Interviewer: A tryptophan on a strand of bacterial L-ectoine synthase meets both CDR1 and CDR3 of our starting nanobody. Numbering runs sequentially along each chain.

The target is: MIVRTVDDLKGTKRDMRTRNWSSLRFLHREDGMGFTLTDTVLEAGMDQVIWYKNHLEACYCLEGEGTIEELSSGAVYELKPGTLYALNNHDRHRLRVRMRTHLICVFNPALVGGEVHDAEGSYPSA

The starting binder is: EVQLVESGGGLVKPGGSLRLSCAASGFTLSGFLMAWFRQAPGKEREFVSAIRTDGSTNYADSVKGRFTISRDNAKNSLYLQMNSLRAEDTAVYYCAAGFPEISDIEPESILVWGQGTLVTVSS

A model of the two together, with the target as the first chain:
């Protein structure tokens, strides 16, 4: 059984943060659940194009306001508390948020996590 | 504060070599896709090279075999070794951090940009 809190993750390899985007990775591939679960924050004004060809992603919005655009069709959907979006076709998408937006995201298959470095710097994709 | 700071640019003769460095501060680069882009005057910013979290690398066709990307996670730094430089390599070179595990390495997928360092290749 795995139990983790936000405080357990802060300052570790599971705490990924930049100015406009941060993600706490509660589950990695090494944890054996088959999926990754993240606590993700998008800061106001974030406008980014994202495409995960090797992972399906679903995100549930807890707080915030913005849009998600399906780039293949140009369809635009409102992102607000209680919204879930699921990228079940590995969809290339654009996220734009007007205020701080808090998402719980699930990835299948699981993300590998931070870099696992050796002297040669190589690590197989999975 | 979250920053990428490039260094090592300068003037070099055709056929010469330069090594660019990029220091990350305010965040840990090891969990991100790290990349170099460049922008020549009057042109769009273009992809040069990337190194992913698993250590795999990508290169633009125009630099393949001449440029080598690497990183040192202990120093929180990214590098670009540029050999056999040509006049067409003249550009401002930008260090970049992208979403981890993304497939397309394009400007709109970059989370953090450096300020750039100028590389001039001329006789």
């Amino acid at each position: 059984m795995i139990v983790r809190t936000v405080d357990d993750l802060k300052g570790t390899k599971r705490d990924m943060r930049t100015r406009n985007w941060s993600s706490l990775r509660f589950l990695h591939r090494e944890d054996g659940m088959g999926f990754t679960l993240t606590d993700t924050v998008l800061e106001a004004g974030m406008d980014q194009v994202i495409w995960y060809k090797n992972h399906l992603e679903a995100c549930y919005c807890l707080e915030g306001e913005g849009t998600i655009e399906e780039l293949s069709s140009g369809a635009v959907y409102e992102l607000k508390p209680g919204t879930l979006y699921a990228l079940n076709n590995h969809d290339r998408h654009r996220l734009r948020v007007r205020m701080r937006t808090h998402l719980i995201c699930v990835f299948n298959p699981a993300l590998v996590g931070g870099e696992v470095h050796d002297a040669e710097g190589s690590y197989p994709s999975a | 504060e979250v920053q990428l700071v490039e260094s090592g640019g300068g003037l070099v003769k055709p056929g010469g070599s330069l090594r660019l460095s990029c220091a990350a501060s305010g965040f840990t680069l090891s969990g991100f896709l790290m990349a170099w882009f460049r922008q020549a005057p009057g042109k769009e910013r273009e992809f040069v090279s990337a190194i992913r979290t698993d250590g795999s690398t990508n290169y633009a066709d125009s630099v393949k075999g001449r440029f080598t990307i690497s990183r040192d996670n202990a120093k929180n730094s990214l590098y670009l070794q540029m050999n056999s430089l040509r006049a067409e390599d003249t550009a401002v070179y930008y260090c970049a951090a992208g979403f981890p595990e993304i497939s397309d390495i394009e400007p709109e997928s970059i989370l953090v940009w450096g300020q750039g360092t100028l590389v001039t290749v001329s006789s």

How should we read the comparisons?

Designer: Every structure and outcome here is a computed prediction, plausible but unconfirmed by measurement. Each mutant is built on the running best and compared with it.

Interviewer: In CDR3, binder F99 rests against that tryptophan, target W21, along with M46, Q48 and I50. Is F99I affinity-enhancing, affinity-reducing or neutral?

Designer: Strongly affinity-enhancing in the prediction, and it becomes the running best. I99 keeps target W21 and I50, trading M46 and Q48 for Y52. Binder P100 loses target W21, and binder I102 loses its packing on target Y52. A compact, branched hydrophobe probably fits here better than a ring.

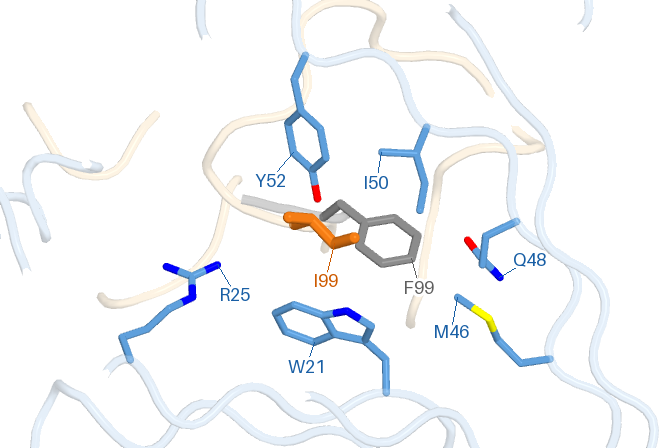
F99I beside target W21, I50 and Y52, with the old side chain gray, the new one orange and target residues blue. The close-ups each come from a single predicted structure, whose polar contacts are dashed; the text follows the consensus of the predictions, so the two can differ.

Interviewer: Binder S109 now only grazes target Q48 and V49. Up, down or flat: how does S109D affect binding?

Designer: Predicted binding goes sharply down. No reliable pose emerges, though a charge may be costly so near the target's strand.

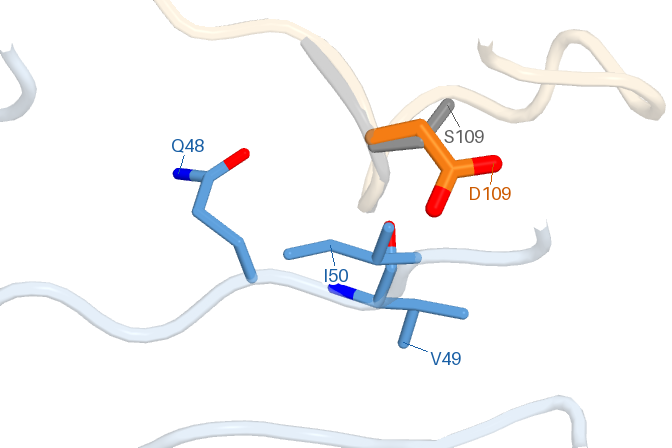
S109D laid onto the earlier design's pose, beside target Q48, V49 and I50.

Interviewer: Binder I99 lies against target W21, I50 and Y52. Does I99P weaken or strengthen binding?

Designer: It is expected to weaken it greatly, and the binder's placement is uncertain. Proline restricts the backbone and removes an amide hydrogen, which could distort CDR3.

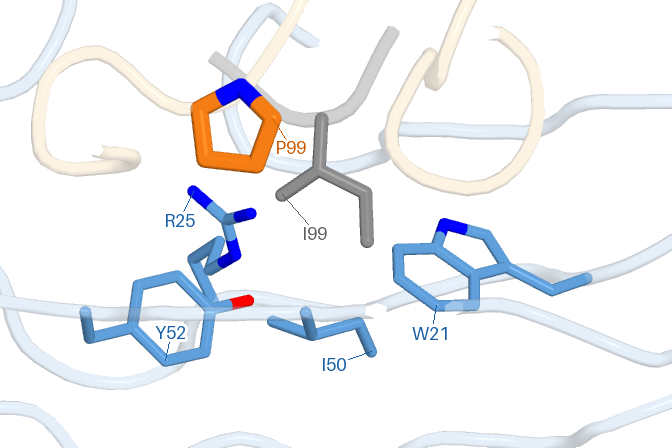
I99P with target W21, R25, I50 and Y52.

Interviewer: In CDR2, binder D54 brushes target H117. Does D54S improve binding, or is it a liability?

Designer: Neither; it's predicted to be about neutral, so D54 stays. Serine only skims target H117 and D118, suggesting that neither side chain contributes much.

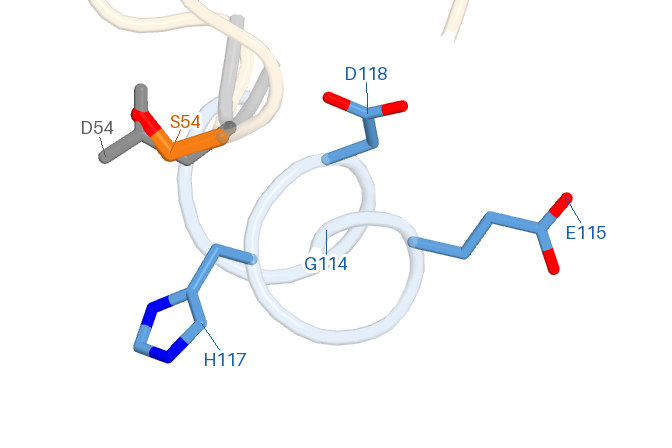
D54S near target H117 and D118.

Interviewer: Back at binder I99, against target W21, I50 and Y52, does I99D raise, lower or preserve binding?

Designer: It lowers modelled binding substantially. Aspartate touches target M16, hydrogen-bonds to Y52 and forms a salt bridge with R25, but abandons W21 and I50. Despite added contacts elsewhere in CDR3, the salt bridges from binder E101 to target R25 and binder D104 to target K53 disappear. The new polar bonds apparently cannot repay those losses.

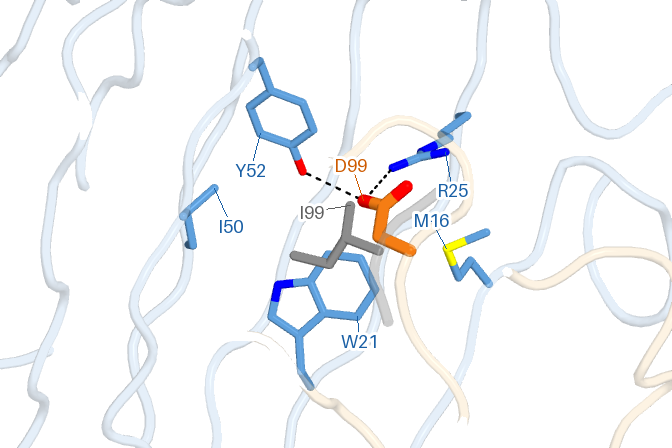
I99D among target M16, W21, R25, I50 and Y52.

Interviewer: Binder L111 contacts target T18, W21 and Q48. How would you classify L111V?

Designer: As strongly affinity-reducing in the prediction, with no dependable pose. Valine is hydrophobic too, but perhaps too short to reach that surface.

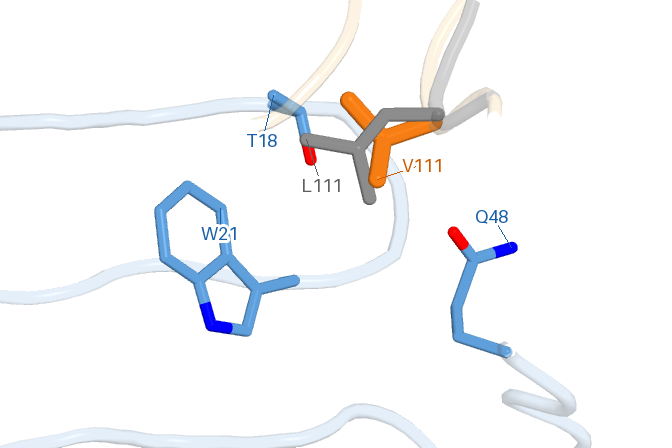
Binder L111V with target T18, W21 and Q48.

Interviewer: Binder E101 forms a salt bridge with target R25 and touches the target's Y52 and L111. Is E101W up, down or flat?

Designer: Far down in computed binding, and the mutant cannot be placed with confidence. Tryptophan removes the charge that complements arginine, and its bulk may crowd the site.

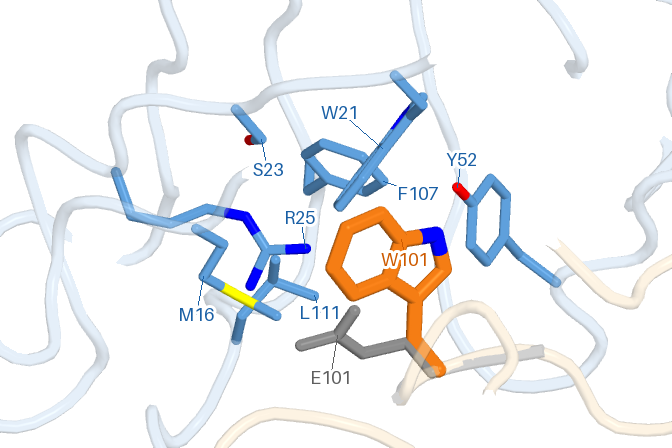
E101W laid onto the earlier design's pose, near target R25, Y52 and L111.

Interviewer: Binder I102 lightly touches target I50, W51 and Y52. Does I102Y weaken or strengthen binding?

Designer: It weakens predicted binding severely, leaving the pose unresolved. Such faint contacts don't explain so large an effect.

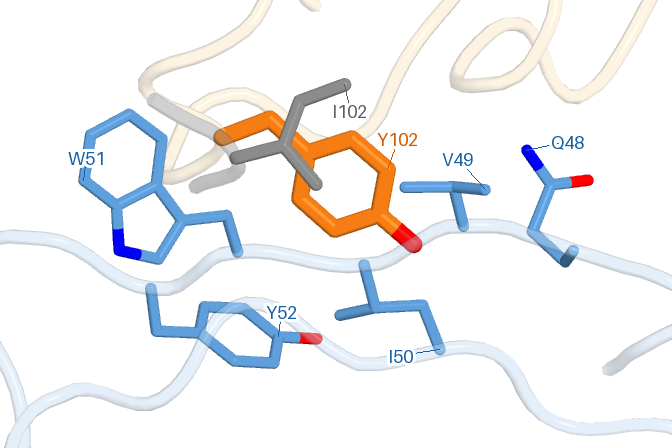
I102Y beside target I50, W51 and Y52.

Interviewer: Binder S103 pairs backbone to backbone with target W51, hydrogen-bonds to the main chain of W51 and K53, and rests against K53. Is S103N an improvement or a liability?

Designer: It's a predicted liability. Asparagine keeps the backbone pairing and packing but loses the other hydrogen bonds, and binder D104 loses its salt bridge to target K53. Serine's short hydroxyl seems better suited to this close approach.

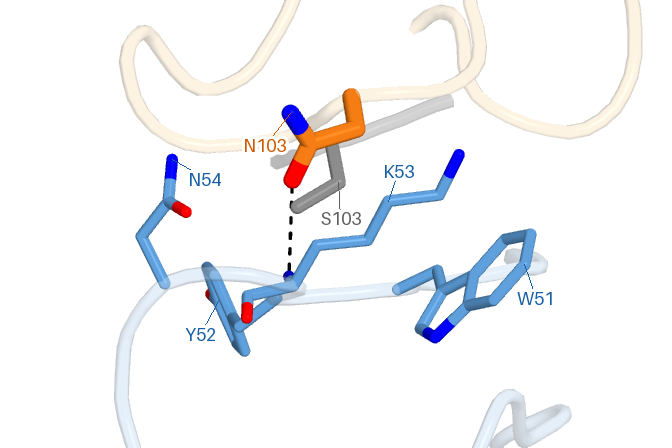
S103N with target W51, Y52, K53 and N54.

Interviewer: In CDR2, binder T53 sits against target G114. Does T53A raise, lower or preserve binding?

Designer: It raises predicted binding, and joins F99I in the running best. Alanine still touches target G114. Binder V2 gains packing on target R19 and binder F32 on target R17, while binder L111 leaves target T18. A smaller side chain may let the nanobody settle more comfortably.

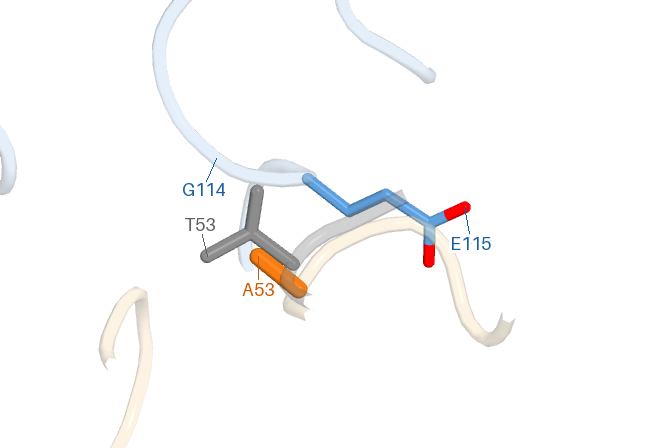
T53A beside target G114 and E115.

Interviewer: Binder L111 now contacts target W21 and Q48. Is L111A affinity-enhancing, affinity-reducing or neutral?

Designer: Strongly affinity-reducing, as modelled. Alanine touches target T18 and W21 but not Q48, whose hydrogen bond shifts from the backbone of binder I110 to that of S109. The packing just gained on target R17 and R19 also goes. Together with valine, this suggests that leucine's reach matters.

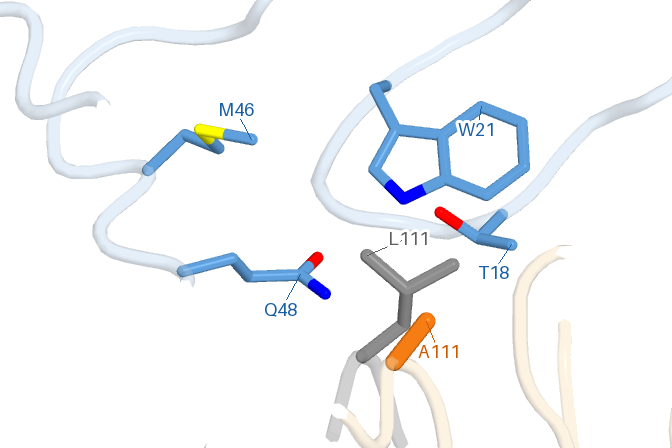
Binder L111A with target T18, W21, M46 and Q48.

Interviewer: In CDR1, binder F32 covers target M16, R17, T18 and W21. Up, down or flat for F32I?

Designer: Expected binding goes steeply down, with no trustworthy pose. The substitution that helps at binder position 99 hurts here, perhaps because this surface needs a broad, flat ring.

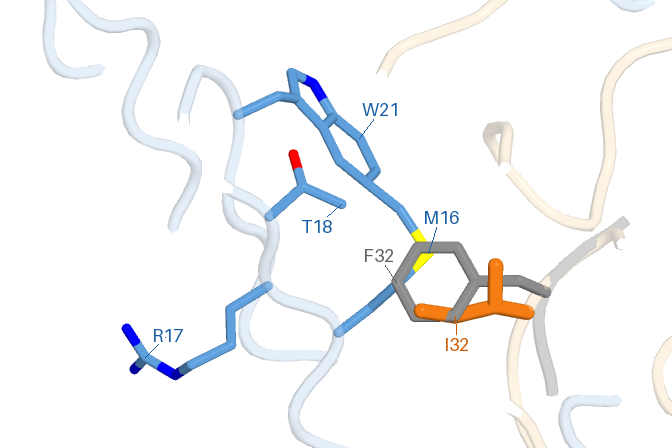
F32I against target M16, R17, T18 and W21.

Interviewer: Binder E101 still pairs with target R25 and touches target Y52 and L111. Does E101D weaken or strengthen binding?

Designer: It weakens computed binding greatly. Aspartate keeps the salt bridge and target L111, but both it and binder I99 lose target Y52. Binder P100 and I102 regain target W21 and Y52, respectively. Charge alone seems insufficient: glutamate's extra methylene may allow pairing and packing together.

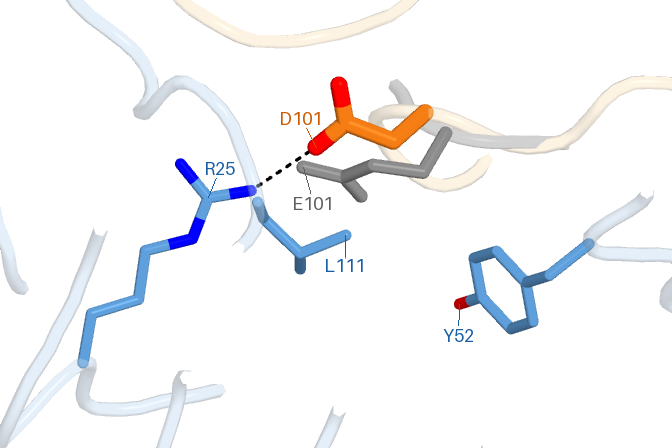
E101D with target R25, Y52 and L111.

Interviewer: In the running best, binder S109 hydrogen-bonds to the backbone of target V49. Does S109N improve binding, or is it a liability?

Designer: It's a major liability in the prediction. Asparagine loses that bond and only grazes target Q48 and V49. Since aspartate also fares badly, size or geometry is a likelier cause than charge alone.

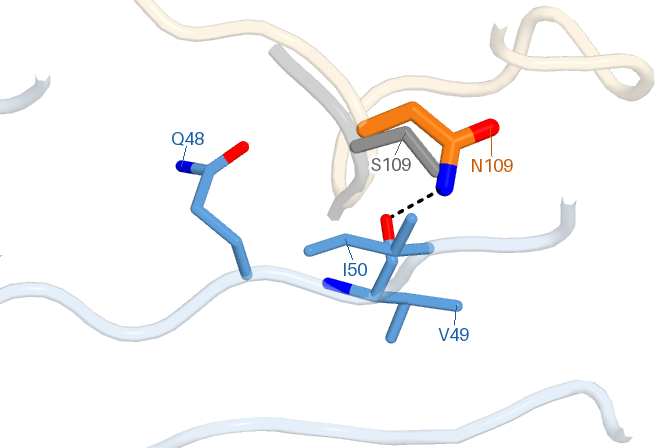
S109N beside target Q48, V49 and I50.

Interviewer: In CDR1, binder G31 scarcely reaches target M16. Does G31V raise, lower or preserve binding?

Designer: It lowers predicted binding. Valine contacts target K13 and M16, and binder L111 regains target T18, but binder V2 loses its packing on target R19 and binder F32 on target R17. Added bulk may shift the nanobody unfavorably.

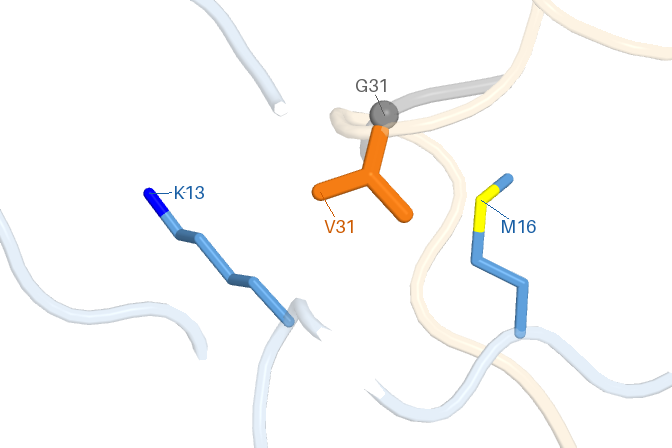
G31V near target K13 and M16.

Interviewer: And how would you classify G31P, replacing that same glycine at the edge of target M16?

Designer: Affinity-reducing, by prediction. Proline rests on target M16, and again binder L111 regains target T18 while binder F32 loses target R17. Both mutants suggest that glycine's small size or flexibility helps position the neighboring ring.

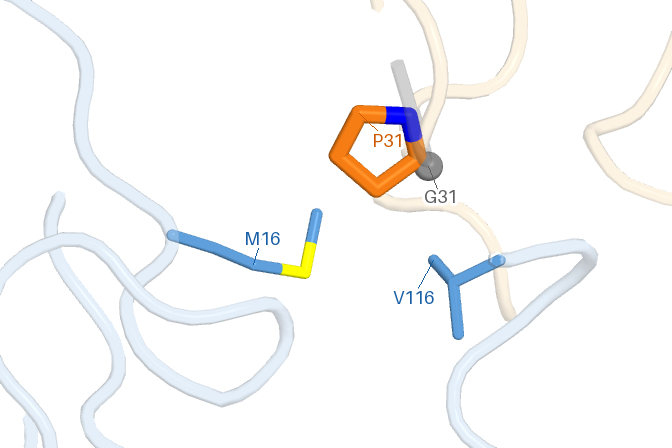
G31P near target M16 and V116.

Interviewer: Which design ranks highest overall?

Designer: The one carrying F99I and T53A, which ranks far above the start and has a confidently predicted interface.

Its sequence is: EVQLVESGGGLVKPGGSLRLSCAASGFTLSGFLMAWFRQAPGKEREFVSAIRADGSTNYADSVKGRFTISRDNAKNSLYLQMNSLRAEDTAVYYCAAGIPEISDIEPESILVWGQGTLVTVSS

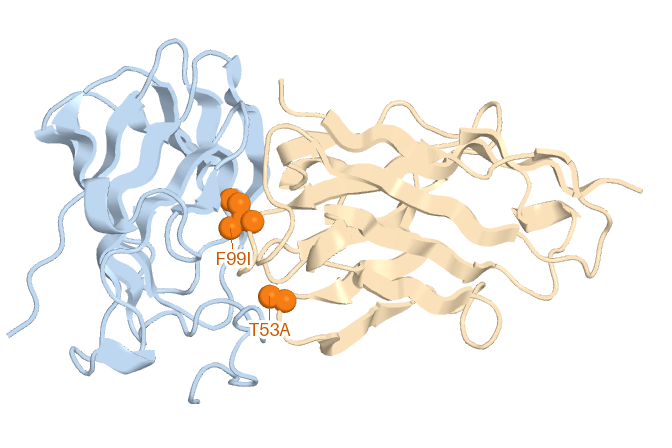
The final complex, with the target pale blue, the binder pale orange and the side chains changed by F99I and T53A as orange spheres.

Interviewer: What does this target want from a binder?

Designer: The predictions favor closely fitted hydrophobes around target W21: an aromatic ring at binder position 32, isoleucine at 99 and leucine at 111. They also favor a CDR3 that hydrogen-bonds along the target strand from Q48 to W51, with small serines at binder positions 103 and 109.

Acidic side chains complement the target's basic ones, notably a full-length glutamate at binder position 101 for target R25. Binder D104 and E106 pair with target K53 and R92, though no substitution tests them.

On the binder, the predictions favor keeping positions 31 and 53 small and retaining I102. They disfavor proline or aspartate at 99, shorter side chains at 101 and 111, and bulkier ones at 101, 102, 103 and 109. Even a conservative substitution, or one that adds local contacts, can lower predicted binding.